The target, the bacterial S4 domain-containing protein YaaA: MTKINTDYITLGQLLKIENIVGSGGEVKLIINSLDILVNGVKENRRGRKLYPNDLIEINGQKFTIEK

The starting binder, an antibody Fv: VH: QVQLVQSGAEVKKPGASVKVSCKASGYTSFYYKFNWMRQAPGQGLEWMGWILPFEGWTTYADKFQGRVTFTLDTSISTAYMELSRLRSDDTAVYYCARGKNPKTGSLDYWGQGTLVTVSS VL: DVVMTQSPLSLPVTLGQPASISCRSSQSLLSSSGDLYLHWYLQKPGQSPQLLIYLASNRASGVPDRFSGSGSGTDFTLKISRVEAEDVGVYYCMQALYVSRTFGQGTKLEIK

The site took in a helix bearing L29, I30, N32 and S33, the stretch from L34 to N44, and nearby loop residues including I20 and N59. VH covered the helix, VL lay against L37, K42 and E43, and both reached D35 and N59. Binder residues are marked VH or VL and numbered sequentially along each chain; unmarked residues are the target's. The structures and binding effects described here, however plausible, were computed rather than measured. Each round made one substitution in the template, the best design up to that point.

The first round made VL L97Y in CDR-L3, where the leucine rested against K42. In the prediction, the substitution seemed to help binding greatly, and the variant became the template. The tyrosine touched L37, V41 and K42 and hydrogen-bonded to the backbone of G40 and K42, while its own backbone bonded to K42. The broader ring probably fitted this surface better, outweighing a new approach between the like charges of VL R101 and K42.

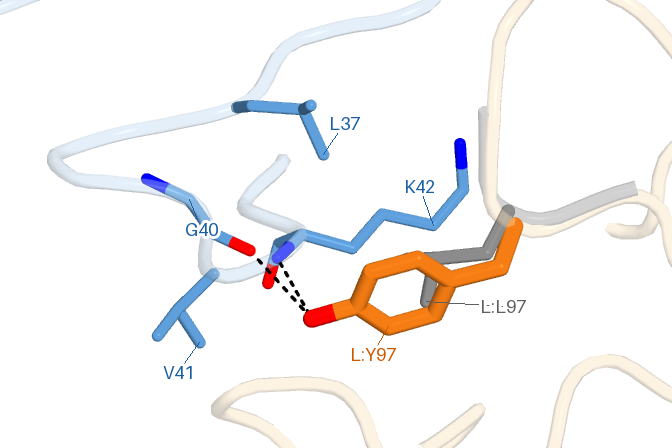
VL L97Y, with the old side chain in gray, the new one in orange, and target residues L37, G40, V41 and K42 in blue. Each close-up shows one of several predicted models, with close polar atoms joined by dashes; the text follows the consensus of the predictions, so the two can differ.

VH K33L replaced a CDR-H1 lysine that formed a salt bridge with D35 and a hydrogen bond to the backbone of S33. The predicted effect on binding was strongly detrimental. Leucine only grazed S33, and a new contact between VH W57 and L34 did not compensate. The likely cost was the loss of a charged hydrogen-bond donor, for which a hydrocarbon cannot stand in.

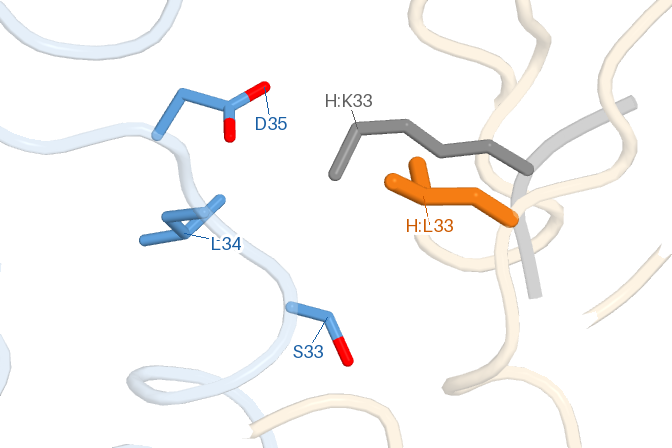
VH K33L beside target residues S33, L34 and D35.

VH E55F altered a CDR-H2 glutamate that had no steady contact with YaaA. The modelled interaction was essentially unaffected, and the template was kept. Phenylalanine found no lasting partner either, so its ring presumably buried little target surface.

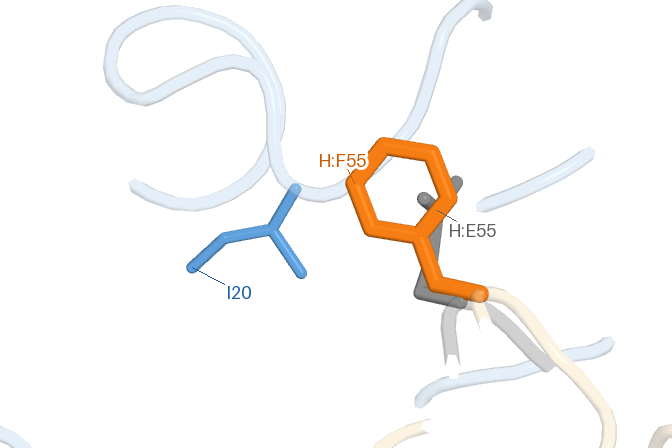
VH E55F, shown with target residue I20.

VH E55N exchanged the same unengaged glutamate for a small, neutral amide. This binder was predicted to engage the target about as tightly as the template did. Asparagine also stayed clear of YaaA, and the similar results for acidic, aromatic and polar side chains suggested a position outside the working interface.

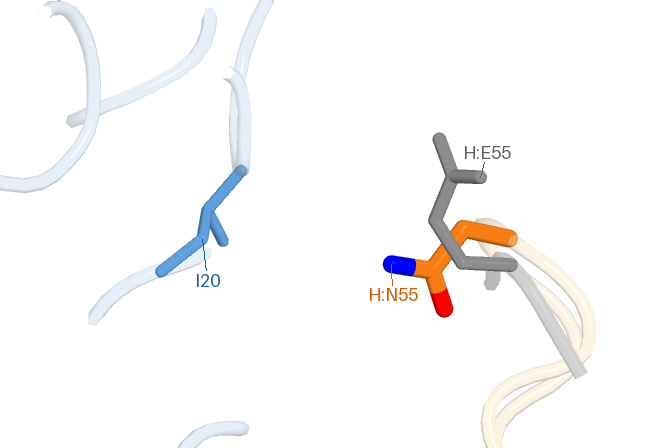
VH E55N, shown with target residue I20.

VL S32T added a methyl group in CDR-L1. The serine paired backbone to backbone with K42, and its hydroxyl bonded to the K42 backbone and to E43. Computed against the template, the outcome was flat. Threonine preserved those bonds and leaned on V41 and E43, while VL Y97 lost its bond to G40. These changes may have been minor, or may have cancelled.

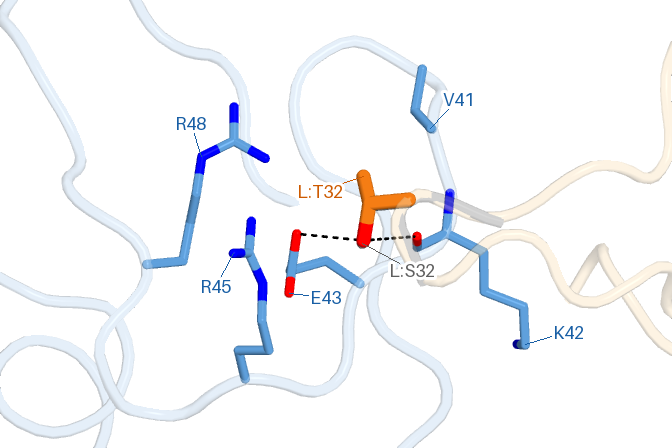
VL S32T among target residues V41, K42, E43, R45 and R48.

VH F54L removed a CDR-H2 ring that lay on I30. For predicted binding, the substitution was inconsequential. Leucine still reached I30, and S33 traded packing with VH P102 for packing with VH Y31. A nonpolar side chain apparently sufficed here, aromatic or not.

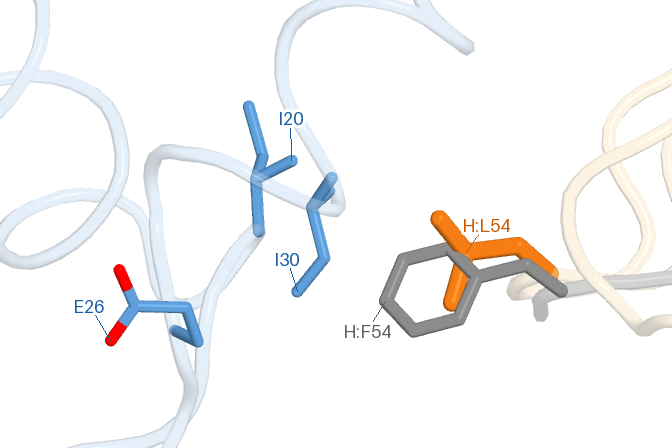
VH F54L near target residues I20, E26 and I30.

VL R101Y replaced the CDR-L3 arginine that formed a salt bridge with D35 and sat near the positive charge of K42. In the model, it seemed to hurt binding badly. Tyrosine scarcely met D35, and the bond from VL Y97 to G40 lapsed. The salt bridge was probably worth much more than any relief from repulsion; together with VH K33L, this suggested that D35 needed a cation from each chain.

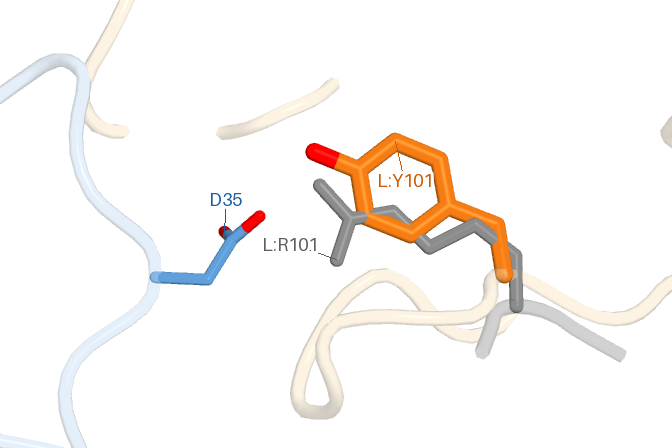
VL R101Y beside target residue D35.

VH Y31I changed a CDR-H1 tyrosine that lay across L29 and I30 and bonded through its backbone to S33. The computed effect on binding was favorable, and the substitution joined VL L97Y in the template. Isoleucine kept the backbone bond and the I30 contact, though not L29, and neighboring VH F30 now settled on I30. The smaller side chain may have let the loop sit better on the helix. Elsewhere, VL R101 no longer lay close to K42, which could also have contributed.

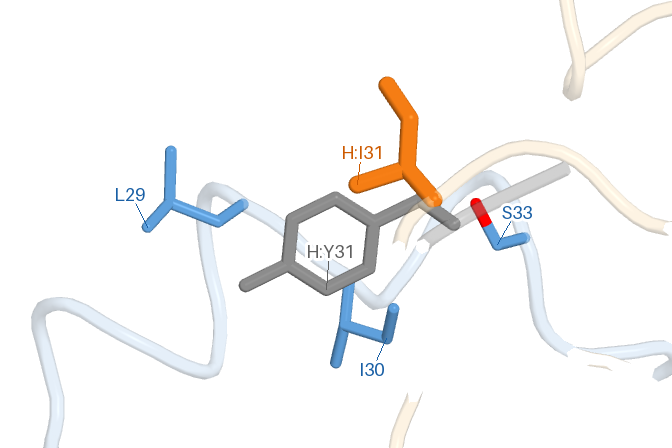
VH Y31I with target residues L29, I30 and S33.

VH F30M put a flexible side chain in place of the ring now resting on I30. The predicted interaction was little changed, and the template stood. Methionine merely brushed L29 and I30, but VH I31 picked up contact with L29, so the packing was perhaps redistributed with little net loss.

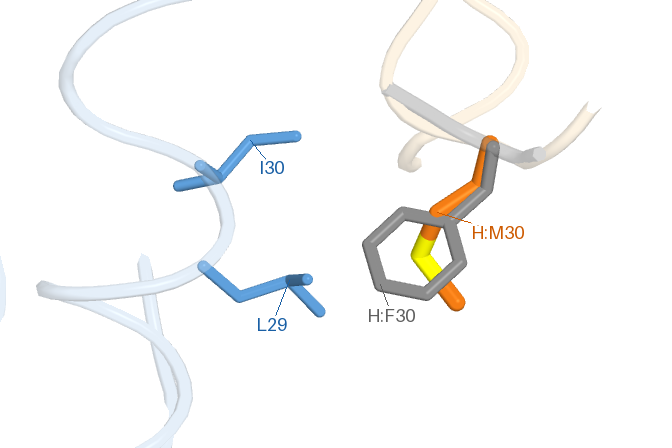
VH F30M beside target residues L29 and I30.

VL V99L lengthened a CDR-L3 side chain lodged against D35 and N59. The variant was expected to hold the target about as tightly as the template did. Leucine touched the same residues, and VL Y97 lost its bond to G40. There seemed to be room for the extra carbon, but no new partner for it.

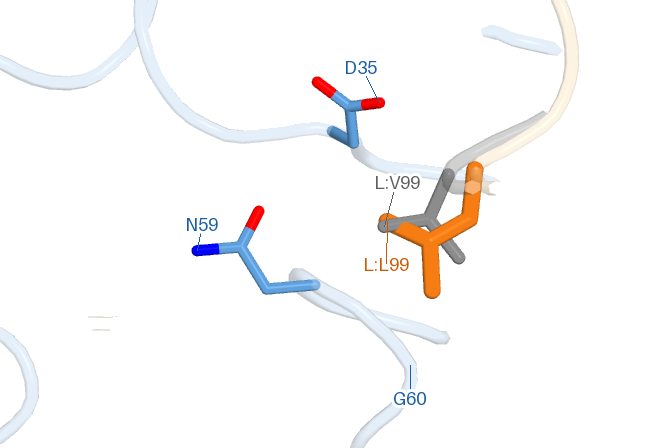
VL V99L near target residues D35, N59 and G60.

VL S32Y placed a large ring at the serine that hydrogen-bonded to K42 and E43. The computed outcome was level with the template. Tyrosine gave up the serine's side-chain bonds, but bonded to the backbone of V38 and lay against V41, E43 and R48. The backbone pairing with K42 persisted with serine, threonine and tyrosine alike, which may explain the tolerance.

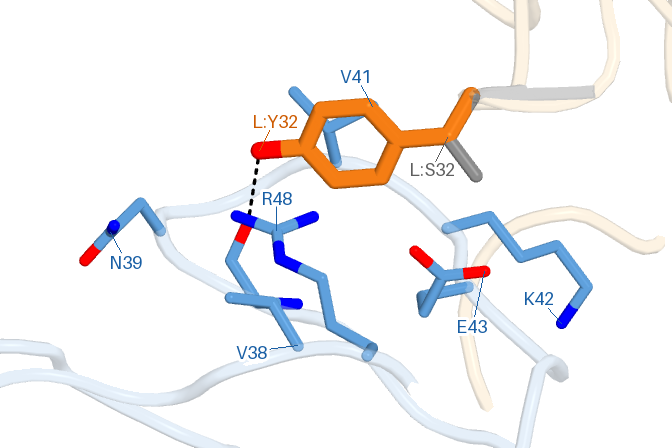
VL S32Y among target residues V38, V41, K42, E43 and R48.

VL Y97F removed the hydroxyl through which the tyrosine, seated on L37, V41 and K42, bonded to the backbone of G40 and K42. For modelled binding, this made little difference, and tyrosine was retained. Phenylalanine lost the hydroxyl's bonds but kept the packing and its own backbone bond to K42. The earlier gain over leucine therefore probably owed more to the ring than to the hydroxyl.

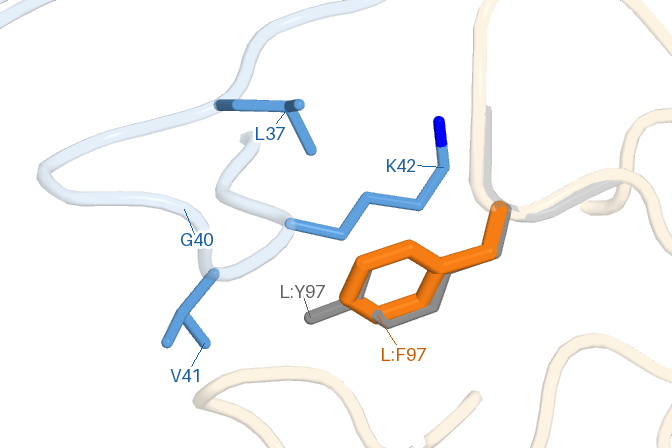
VL Y97F with target residues L37, G40, V41 and K42.

VH P102Y replaced a CDR-H3 proline that sat against S33. On prediction, it appeared to weaken binding severely. Tyrosine left S33 and only skimmed N32. VH K103 came away from N32 and VH F30 from I30, although VH I31 gained L29 and VH F54 gained I20. Either the added bulk or the loss of proline's backbone constraint could have unseated the loop.

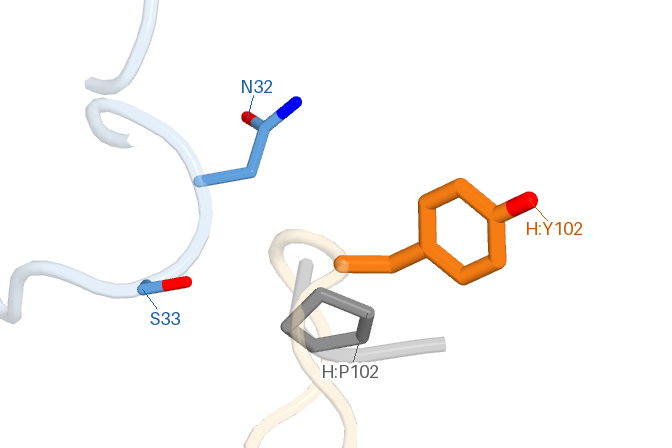
VH P102Y beside target residues N32 and S33.

VH W50H shrank a CDR-H2 tryptophan that pressed on N59. The effect on computed binding was highly unfavorable. Histidine lost N59 and made only glancing contact with D35. Its smaller, more polar ring probably could not fill the space that the indole had occupied.

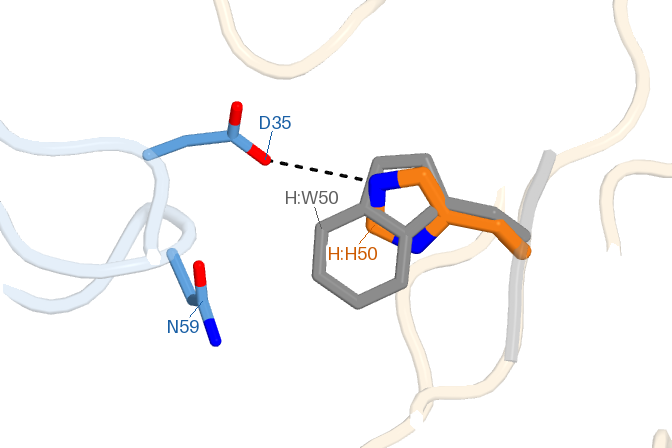
VH W50H near target residues D35 and N59.

VH P102N tried a compact polar residue at the proline resting on S33. The predicted interaction suffered greatly. Asparagine, like tyrosine, lost S33 and hardly reached N32, and VH F30 again parted from I30. Bulk alone could not explain both results, so proline's particular fit, or its restraint of the loop, was the likelier cause.

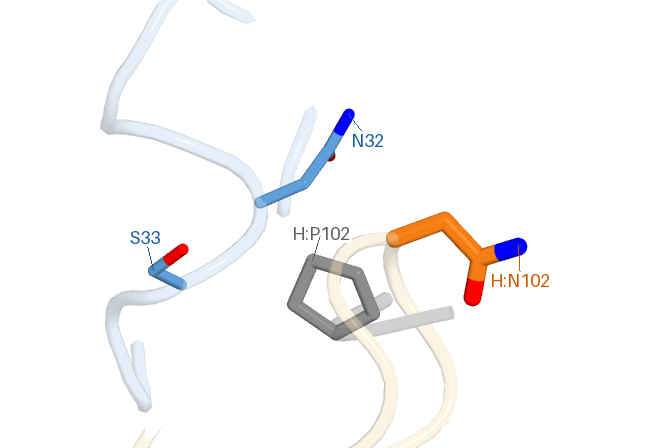
VH P102N beside target residues N32 and S33.

The best design overall carried VH Y31I/VL L97Y and was predicted, with a confidently modelled interface, to bind far better than the starting Fv.

Its sequence: VH: QVQLVQSGAEVKKPGASVKVSCKASGYTSFIYKFNWMRQAPGQGLEWMGWILPFEGWTTYADKFQGRVTFTLDTSISTAYMELSRLRSDDTAVYYCARGKNPKTGSLDYWGQGTLVTVSS VL: DVVMTQSPLSLPVTLGQPASISCRSSQSLLSSSGDLYLHWYLQKPGQSPQLLIYLASNRASGVPDRFSGSGSGTDFTLKISRVEAEDVGVYYCMQAYYVSRTFGQGTKLEIK

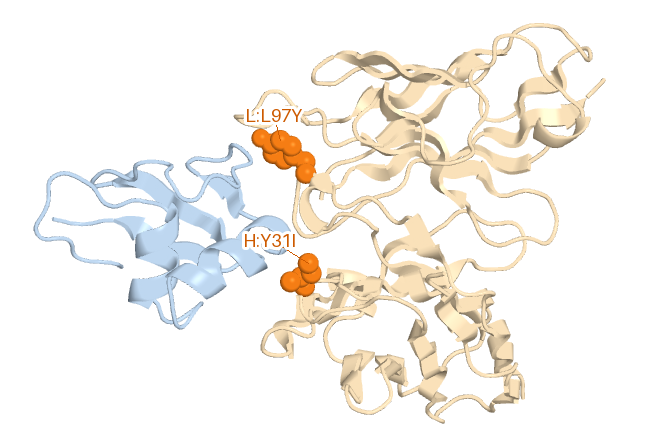
The final complex, with YaaA in pale blue, the Fv in pale orange, and the substituted side chains VH I31 and VL Y97 as orange spheres.

Against this face of YaaA, the predictions favored positive charges at both VH 33 and VL 101 to pair with D35, tryptophan at VH 50 against N59, and proline at VH 102 against S33. They preferred an aromatic ring at VL 97 spanning L37, V41 and K42, with the hydroxyl optional. Over I30 they favored nonpolar packing, with isoleucine ahead of tyrosine at VH 31 and some latitude at VH 30 and VH 54. The substitutions tried at VH 55 and VL 99 mattered little, as did those at VL 32, where the backbone bond to K42 endured. The changes to avoid, by these predictions, were neutralizing either partner of D35, shrinking VH W50 and replacing the CDR-H3 proline.